A Worked Example: Designing a Minibinder Against the Active-Site Face of Thioredoxin

The most distinctive residue of this site is a tryptophan. It stands exposed beside the Cys-Gly-Pro-Cys motif of thioredoxin, here the protein from Cytomitobacter, and offers a binder a broad aromatic surface. Thioredoxins use the two cysteines of that motif to reduce disulfide bonds in other proteins. All structures and outcomes below are computed, not measured, and whether any of these designs really binds is unknown.

Target sequence: MNVININQENLNKLESGLCVLDFWAQWCGPCLNFSPIFEQVAKESNDGVSFCKINIDEMSSISQNYNVRSIPTLVILKDGKEIDRKTGSMSAEDLQKWINSNID

Starting binder, 83 residues: QKKLPKEKKKKYLEKLKEFMKEGKEPKNIKEILGFDEVDEEDLYEIEVQFSDEVNENYDEYLEKIENKSKEFVIYSFLFSILN

A model of the two together, with the target as the first chain:
Amino acid sequence: MNVININQENLNKLESGLCVLDFWAQWCGPCLNFSPIFEQVAKESNDGVSFCKINIDEMSSISQNYNVRSIPTLVILKDGKEIDRKTGSMSAEDLQKWINSNID
Amino acid sequence: QKKLPKEKKKKYLEKLKEFMKEGKEPKNIKEILGFDEVDEEDLYEIEVQFSDEVNENYDEYLEKIENKSKEFVIYSFLFSILN
């Protein structure tokens, strides 16, 4: 799957299914270092999971709605509802395990 | 955590001032400090310090972005890091 960059036009993508959100900013070194890991896991994932990046500089209200207080922060949504979160980056293996543990 | 020598900080601060005079909107820190001139290890350290400061003051950062120009906020953080 390709990573989806969230904006006002596609924000409804977050309302259904299983979504993994990556809250980031261009000025955040750890975020930039994590981005290729997020993209790698997305490309290796099947169609059952949407991988979404949310730039906090462009979509600040969204980060506030999810009560994000640091970046990078990862959030898993199921049908629009948060079911888990992780702060900080992680390995591709840990990211895959975390996502898989949240699949019904 | 690696600290930048004062001479490198001074060099990068001069790059920041030169970029600000151009009047264009920055895309990232590497562009501000010079794509071909900034040391990649130095760049990463600066980006880590930037993210640390944002994370320590997250709500304040978002408020500033919403109330002031994005480039002004970014330049202010970089001045703090490089001085």
């Amino acid at each position: 799957m390709n990573v989806i960059n969230i904006n006002q036009e596609n924000l409804n993508k977050l309302e259904s299914g299983l979504c993994v959100l990556d809250f980031w900013a261009q000025w955040c070194g750890p975020c930039l270092n994590f981005s290729p890991i997020f993209e790698q896991v997305a490309k290796e994932s099947n169609d059952g999971v949407s991988f979404c990046k949310i730039n906090i500089d462009e979509m600040s209200s969204i980060s506030q709605n999810y009560n994000v207080r640091s970046i990078p922060t990862l959030v898993i949504l199921k049908d629009g509802k948060e079911i888990d979160r992780k702060t900080g980056s992680m390995s591709a293996e840990d990211l895959q395990k975390w996502i898989n543990s949240n699949i019904d | 955590q690696k600290k930048l020598p004062k001479e490198k900080k001074k060099k990068y601060l001069e790059k920041l001032k030169e970029f600000m005079k151009e009047g264009k909107e920055p895309k990232n820190i590497k562009e501000i400090l010079g794509f071909d001139e900034v040391d990649e290890e130095d760049l990463y350290e600066i980006e880590v310090q930037f993210s640390d400061e944002v994370n320590e003051n997250y709500d304040e950062y978002l408020e500033k972005i919403e109330n002031k120009s994005k480039e002004f906020v970014i330049y202010s953080f970089l001045f703090s890091i490089l001085n």

The tryptophan is Trp27 of the target. Around it lie Gln26, Cys28, Gly29 and Pro30. A second patch is formed by Ile56 and Asp57, the helical residues Ser60, Ser63 and Gln64, and the loop from Val68 to Ile71.

In the starting model, the binder's helix 3 covers the first patch. Its Phe50 packs against Trp27, Ser51 against Cys28, and Glu47 against Gly29, with a backbone-to-backbone hydrogen bond as well. Helix 4 covers the second patch through Tyr58, Asp59, Tyr61, Leu62 and Glu66. Each round below changes the best design so far, called the baseline. A change is carried forward only if the prediction improves.

Round 1. The changes are E47F + Y61E + E66G, on helices 3 and 4. If the binder takes on all three, its engagement with the target is predicted to be severely impaired, so the starting design remains the baseline. There, Glu47 packs on Gly29 and shares a backbone hydrogen bond with it, Tyr61 packs on Ile56 and Asp57 and hydrogen-bonds to Asp57, and Glu66 hydrogen-bonds to Ser60. The model finds no reliable placement for the variant, so its new contacts are unknown. One likely factor is charge, since Y61E sets a negative side chain near the negative Asp57, but the three effects cannot be separated.

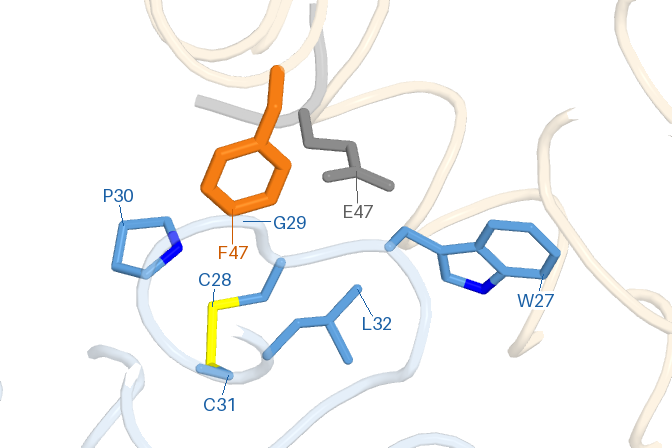
E47F in orange over the old glutamate in gray, laid onto the earlier design's pose, with target residues Trp27 to Leu32 in blue. In every panel, a dashed line is a polar contact in that particular model; the text follows the consensus of the predictions, so the two can differ.

Round 2. The changes are E47L + E66L. The modeled complex suggests that this pair, versus the baseline, greatly loosens binding to the target, and the starting design is kept. Both glutamates give way to greasy leucines. Glu66 had a hydrogen bond to Ser60, which leucine's side chain cannot make, and that loss of polarity may contribute. No dependable pose is predicted, so the share owed to each change stays open.

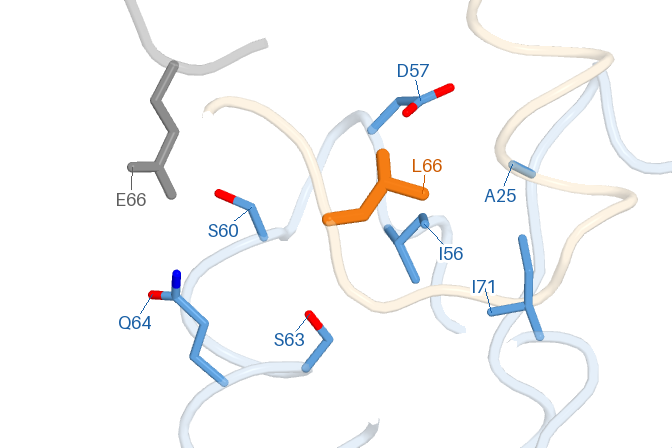
E66L laid onto the earlier design's pose, with target residues Ile56, Asp57, Ser60, Ser63 and Gln64 among those drawn.

Round 3. The changes are F50K + Y58E + D59A. Predicted affinity for this triple shows a large decline from the baseline, which does not move. Phe50 packs on Trp27. Tyr58 spans Ile56, Val68, Arg69 and Ser70 and hydrogen-bonds to Ser63, while Asp59 forms a salt bridge with Arg69. The variant has no trustworthy modeled position. A plausible reading is that the triple gives up too much at once: two aromatic surfaces and one charge pair.

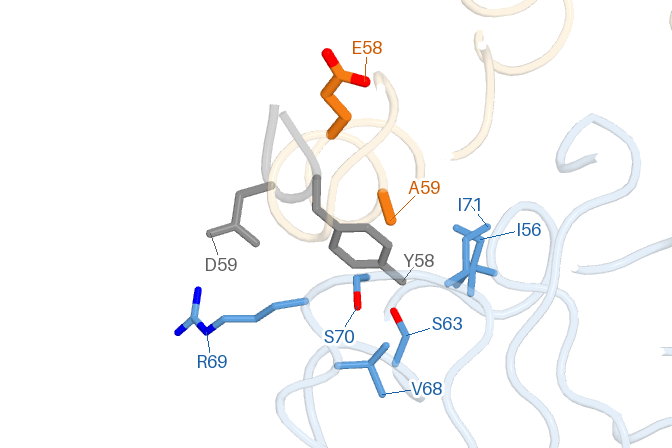
Y58E and D59A laid onto the earlier design's pose, with target residues Ile56, Ser63, Val68, Arg69, Ser70 and Ile71.

Round 4. The single change is N28P, in the loop before helix 2. With N28P on the binder, predicted binding is down against the baseline, and the starting design stays in place. Proline still packs on Gln26, as asparagine did, so the differences lie elsewhere. Val54 and Tyr61 now reach Trp27, but Pro26 leaves it, Glu47 loses its backbone bond to Gly29, and Tyr58 loses its hydrogen bond to Ser63. Proline's rigid ring may have shifted the neighboring structure, though this is only an inference.

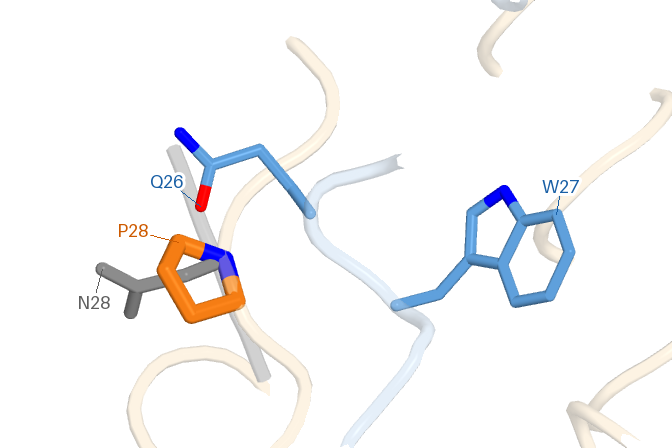
N28P beside target residues Gln26 and Trp27.

Round 5. The changes are F50V + Y61H + I65Q. The triple makes a much worse binder, by prediction, and is dropped. Phe50 supplies an aromatic face to Trp27, Tyr61 packs on Ile56 and Asp57 with a hydrogen bond to the latter, and Ile65 makes only slight contact with Asp57. No credible pose emerges for the variant. Valine is smaller than phenylalanine and not aromatic, so weaker cover of Trp27 is a reasonable suspicion, but the other two changes may matter as well.

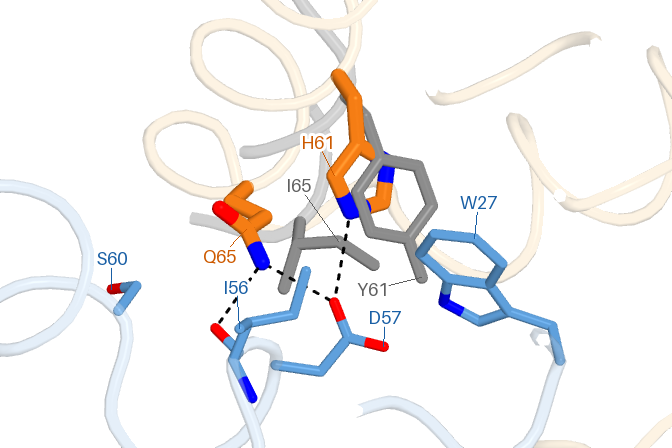
Y61H and I65Q near target residues Trp27, Ile56, Asp57 and Ser60.

Round 6. The changes are E53K + Y58I + L62F. If the binder takes on all three, its engagement with the target is predicted to be enhanced, and the triple becomes the new baseline. Residue 53 has no steady target contact before or after. Ile58 keeps the packing on Val68, Arg69 and Ser70 but gives up Ile56 and the hydrogen bond to Ser63. Phe62 holds Ile56 and Gln64 and adds Ser60 and Ser63. Nearby, Tyr44 gains a hydrogen bond to Asn33, and Glu66 one to Gln64. The larger ring at position 62 probably helps by covering more surface, although the gain belongs to the set.

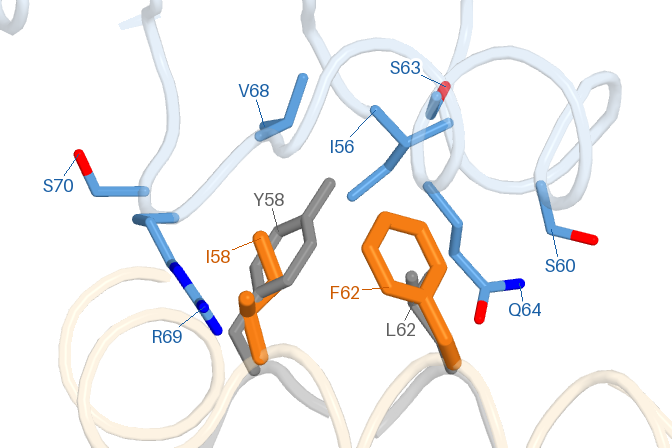
Y58I and L62F, with target residues Ile56, Ser60, Ser63, Gln64, Val68, Arg69 and Ser70.

Round 7. The changes are P26A + F79L. The modeled complex suggests that this pair, versus the baseline, tightens binding to the target, so both are carried forward. Pro26 had packed on Trp27, whereas Ala26 has no steady contact, and residue 79 has none in either version. The benefit is therefore not visible at the changed positions. Around Trp27, Ser51 and Val54 now pack on the ring and Tyr61 hydrogen-bonds to it, while Ile74 moves off. Glu47 loses its backbone bond to Gly29, and Glu66 its bond to Gln64. Alanine's smaller size may leave room for this rearrangement.

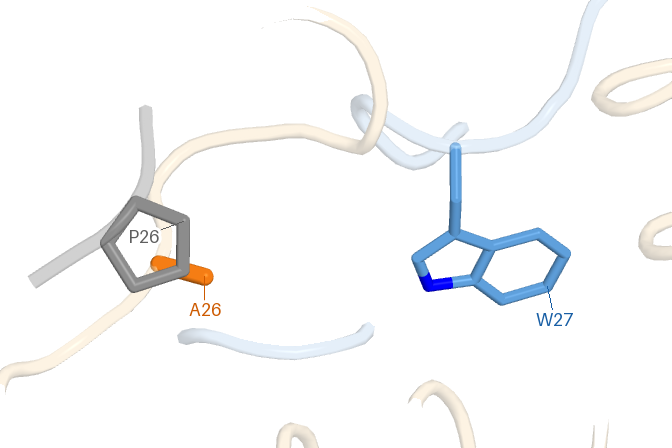
P26A beside target residue Trp27.

Round 8. The changes are E47F + S51T, both on helix 3. Predicted affinity for the pair shows a large decline from the baseline, which is retained. In that baseline, Glu47 packs on Trp27 and Ser51 on Trp27 and Cys28. Phe47 turns to Gly29 and Leu32, while Thr51 adds Pro30 and a hydrogen bond to the backbone of Gly29. Across the interface, Ile58 loses Val68 and Ser70. The changed residues gain contacts yet the prediction falls, so local contacts do not explain this result.

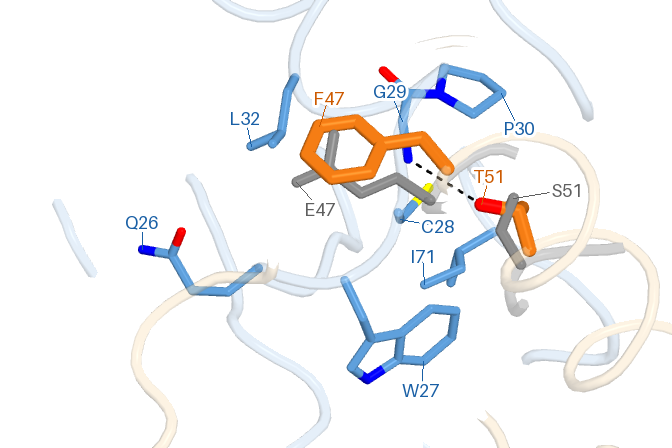
E47F and S51T, with target residues Gln26 to Pro30, Leu32 and Ile71 in the surroundings.

Round 9. The changes are N55K + I58Y. With both on the binder, predicted binding is far down against the baseline, and neither is kept. Asn55 packs on Ser70 and its side chain hydrogen-bonds to the backbone of Ile71. Ile58 packs on Val68, Arg69 and Ser70. The variant has no settled pose to compare. Lysine is longer than asparagine and charged, so it may fit poorly where Asn55 sat, but the pair cannot be divided.

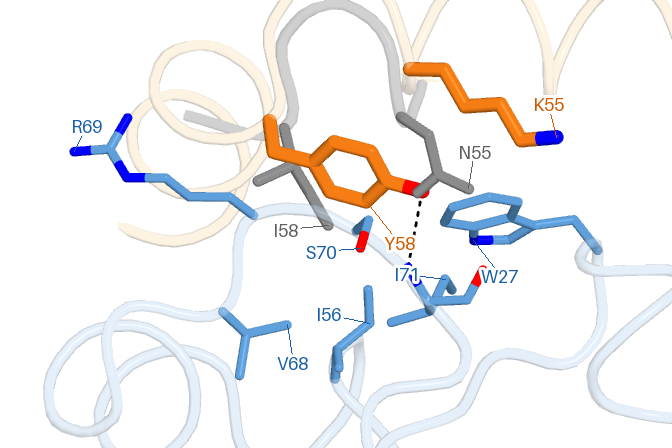
N55K and I58Y, with target residues Trp27, Ile56, Val68, Arg69, Ser70 and Ile71.

Round 10. The single change is K70V, on helix 5. This is a better binder, by prediction, and it becomes the new baseline. Lys70 packs on Asp57, and Val70 does the same, so the contact survives the loss of the positive charge. Elsewhere, Lys27 now packs on Gln26, and Glu47 regains both its packing and its backbone bond with Gly29. Valine is uncharged and probably costs less to bury than lysine, which may outweigh any lost attraction to Asp57.

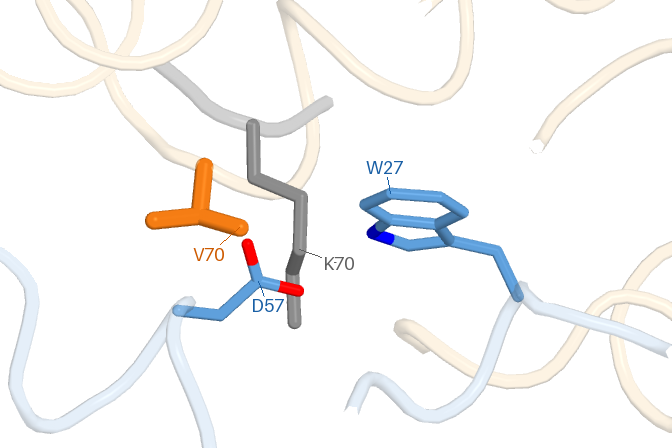
K70V beside target residues Trp27 and Asp57.

Round 11. The single change is F50W. If the binder takes on this change, its engagement with the target is predicted to be severely impaired, and the K70V design stays as the baseline. Trp50 still packs on the target's Trp27, so an aromatic contact remains. Asn28 gains Gln26, but Ile29 loses Trp27, and Tyr44 loses both Gly29 and Asn33. Tryptophan is larger than phenylalanine, and its extra bulk may be pushing these neighbors away.

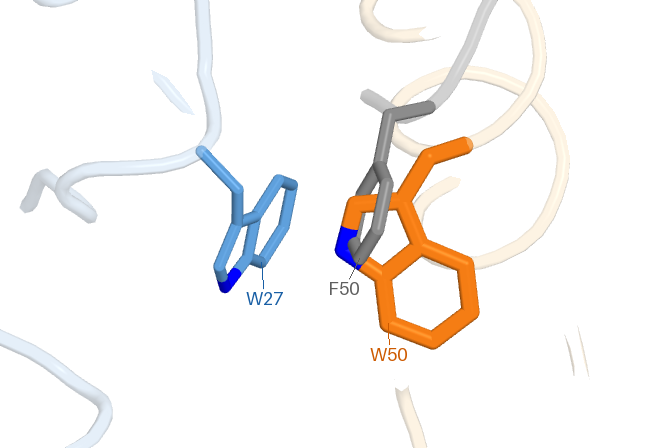
F50W against target residue Trp27.

Round 12. The single change is S51D. The modeled complex suggests that it greatly loosens binding to the target versus the baseline, so Ser51 is kept. Serine packs on Trp27 and Cys28; aspartate only grazes these two and Pro30. Ile29 also loses Trp27, and Tyr44 loses Gly29 and Asn33. A negative charge is costly to bury beside such surfaces without a positive partner, and that is the likely difficulty.

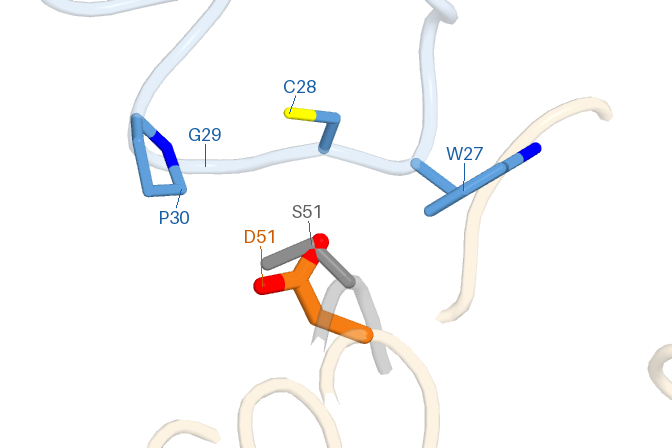
S51D, with target residues Trp27, Cys28, Gly29 and Pro30.

Round 13. The single change is Y44F, which removes one hydroxyl group. Predicted affinity shows a large decline from the baseline, and the tyrosine stays. Phe44 still packs on Gly29 and Asn33, just as Tyr44 did. The losses are around it: Lys27 leaves Gln26, Glu47 no longer packs on Gly29, and Val48 leaves Pro30. The missing polar hydroxyl is the only chemical difference, so it presumably matters, but the listed contacts do not show how.

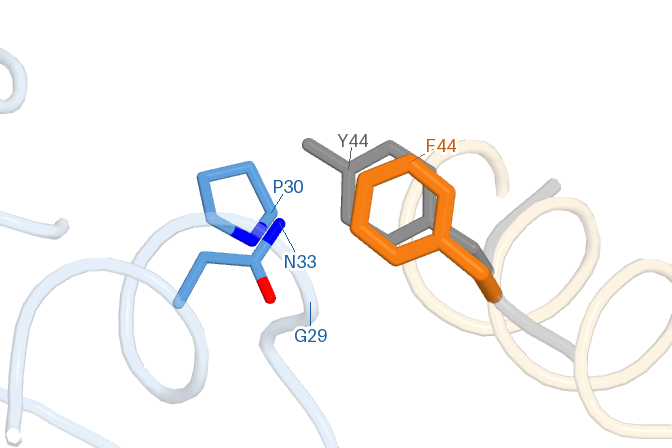
Y44F near target residues Gly29, Pro30 and Asn33.

Round 14. The changes are K27Y + I29V + S51D. With all three on the binder, predicted binding is far down against the baseline, which stands. Tyr27 packs on Gln26, as lysine did. Val29 loses the contact that Ile29 made with Trp27. Asp51 now hydrogen-bonds to the backbone of Gly29 in place of serine's packing on Trp27 and Cys28. Asn28 and Ile65 pick up contacts, but Tyr44 loses Gly29 and Asn33, and Glu47 its backbone bond. The buried charge of Asp51 again seems a likely burden, one that its new hydrogen bond does not offset.

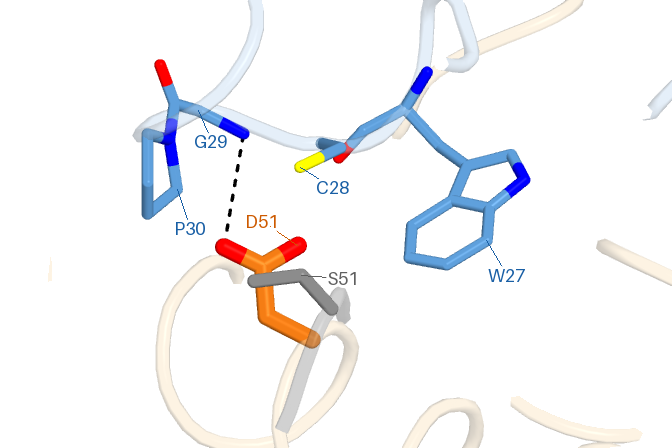
S51D as it appears alongside K27Y and I29V, with target residues Trp27, Cys28, Gly29 and Pro30.

Round 15. The single change is F62Y, which adds one hydroxyl group. This is a worse binder, by prediction, and the phenylalanine is kept. Phe62 packs on Ile56, Ser60, Ser63 and Gln64; Tyr62 keeps all of these except Ser63. Glu47 loses its backbone bond to Gly29, Ile58 loses Val68, and Tyr61 loses Ile56. The added polar group gains no hydrogen bond in the model, so it probably brings a burial cost without a return.

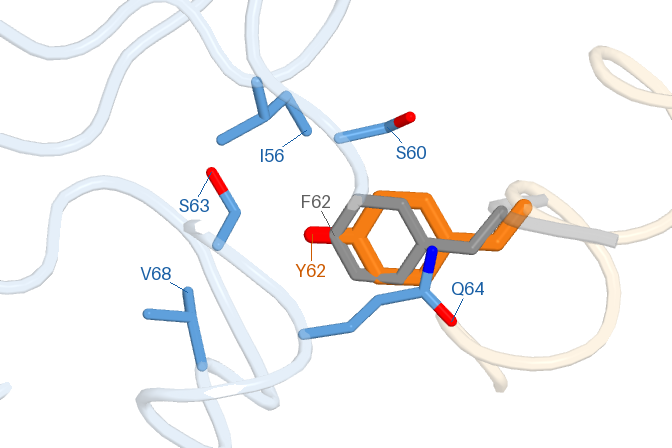
F62Y among target residues Ile56, Ser60, Ser63, Gln64 and Val68.

Round 16. The single change is I58Y, which restores the starting residue in the newer background. If the binder takes it on, its engagement with the target is predicted to be severely impaired, so isoleucine remains. Tyr58 keeps Val68, Arg69 and Ser70 and adds Ile56, and Asp59 gains a salt bridge with Arg69. Against this, Tyr61 loses its packing on Ile56 and Asp57, and Glu47 its backbone bond. The larger tyrosine may be crowding Tyr61, though the contact changes do not account for so large a drop.

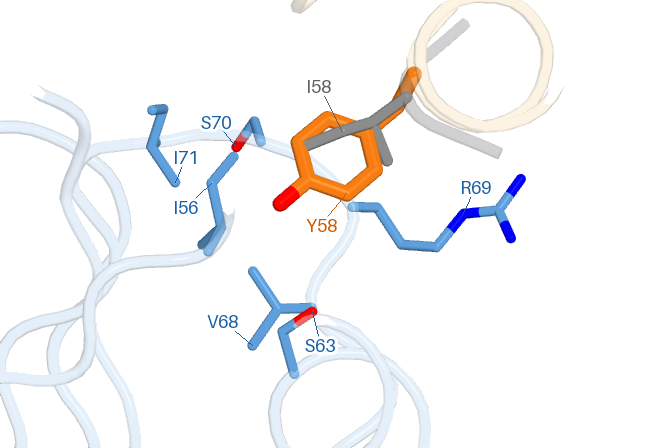
I58Y, with target residues Ile56, Ser63, Val68, Arg69, Ser70 and Ile71.

Round 17. The changes are N55I + F62L. The modeled complex suggests that the pair greatly loosens binding to the target versus the baseline, and it is set aside. Leu62 keeps all four of the contacts made by Phe62. Ile55 moves to Trp27 and loses both Ser70 and the hydrogen bond to the backbone of Ile71, which its apolar side chain cannot make. That lost polar contact is a likely contributor. Lys27, Ile29 and Tyr44 also lose target contacts, and the two changes were not tested apart.

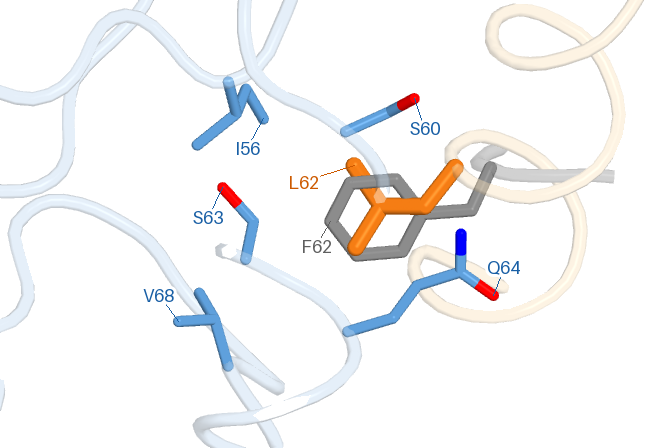
F62L among target residues Ile56, Ser60, Ser63, Gln64 and Val68.

Round 18. The single change is F50D. Predicted affinity shows a large decline from the baseline, which is unchanged. Phe50 packs on Trp27, and the model offers no dependable pose once aspartate replaces it. Aspartate is small, charged and not aromatic, so it is poorly suited to cover a tryptophan, and this is the probable reason.

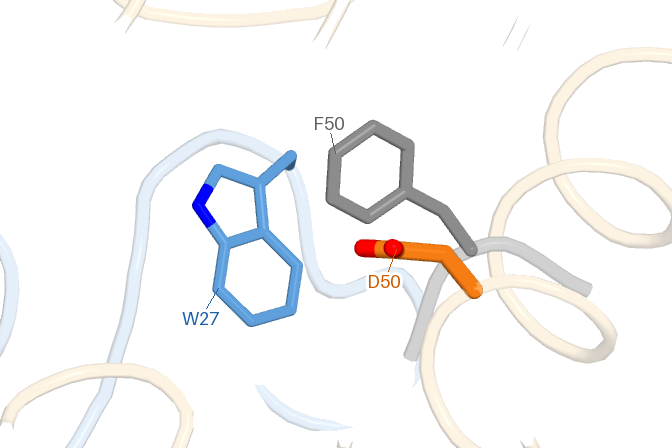
F50D laid onto the earlier design's pose, beside target residue Trp27.

Round 19. The changes are K27A + N28D + S51Q. With all three on the binder, predicted binding is far down against the baseline, and none is adopted. Ala27 barely reaches Gln26 and Trp27, while Asp28 packs on Gln26 more firmly than Asn28 did. Gln51 packs on Trp27 and Pro30 and hydrogen-bonds to the backbone of Ile71, but gives up Cys28. Tyr44 loses Gly29 and Asn33, and Glu47 its backbone bond. Glutamine's greater size may disturb the tight space that serine fills, though the triple hides each share.

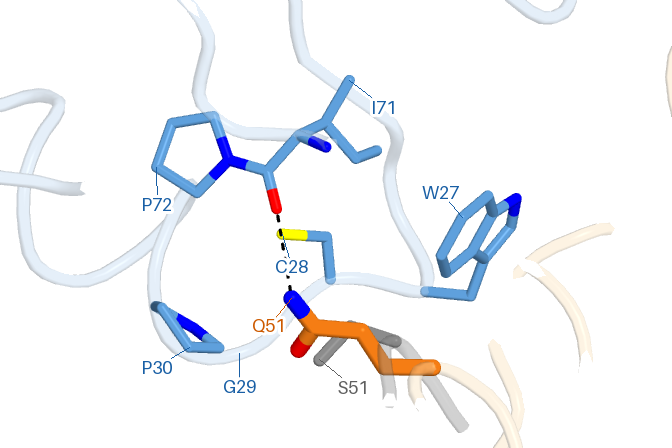
S51Q, with target residues Trp27, Cys28, Gly29, Pro30, Ile71 and Pro72.

The best design overall is the baseline set in Round 10. It carries P26A + E53K + Y58I + L62F + K70V + F79L and is predicted to bind far better than the starting design.

Final binder: QKKLPKEKKKKYLEKLKEFMKEGKEAKNIKEILGFDEVDEEDLYEIEVQFSDKVNENIDEYFEKIENKSVEFVIYSFLLSILN

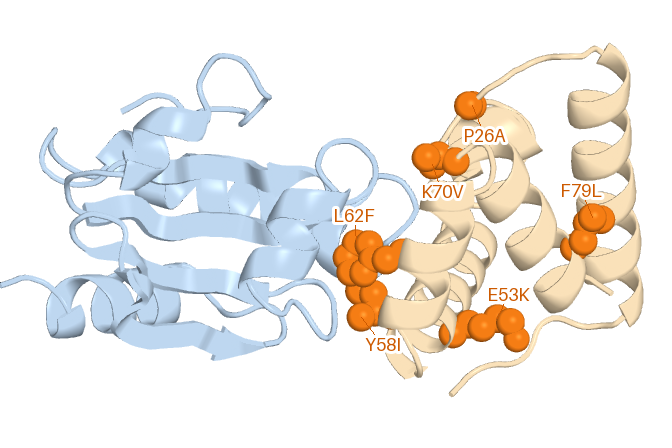
The whole final complex, with the target in pale blue, the binder in pale orange, and the side chains that differ from the start as orange spheres.

What this target wants from a binder

The predictions favor a binder that covers Trp27 with an aromatic side chain of the right size. Phenylalanine at position 50 does this; tryptophan and aspartate each fail there alone, and lysine and valine fail in combinations. Beside it, position 51 wants a small, uncharged residue. Serine serves, aspartate is poor even alone, and threonine and glutamine fared badly only alongside other changes.

Position 44 favors tyrosine over phenylalanine, so its hydroxyl appears worth keeping. Asn55, with its side-chain hydrogen bond to the backbone of Ile71, also looks valuable, although both replacements came with a second change. The same caution applies to Glu47, Tyr61 and Glu66, whose replacements were never tested singly.

On the second patch, the predictions favor apolar side chains. Phenylalanine at position 62 covers Ile56, Ser60, Ser63 and Gln64, and adding a hydroxyl there weakens the prediction. Isoleucine at position 58 suits the loop from Val68 to Ser70 better than tyrosine in the improved background. Valine at position 70 is preferred to lysine next to Asp57.

The things to avoid are buried charge near Trp27 and Cys28, extra bulk at position 50, and proline at position 28. A contact count is also a poor guide by itself: several changes gained contacts where they were made and were still predicted to bind worse.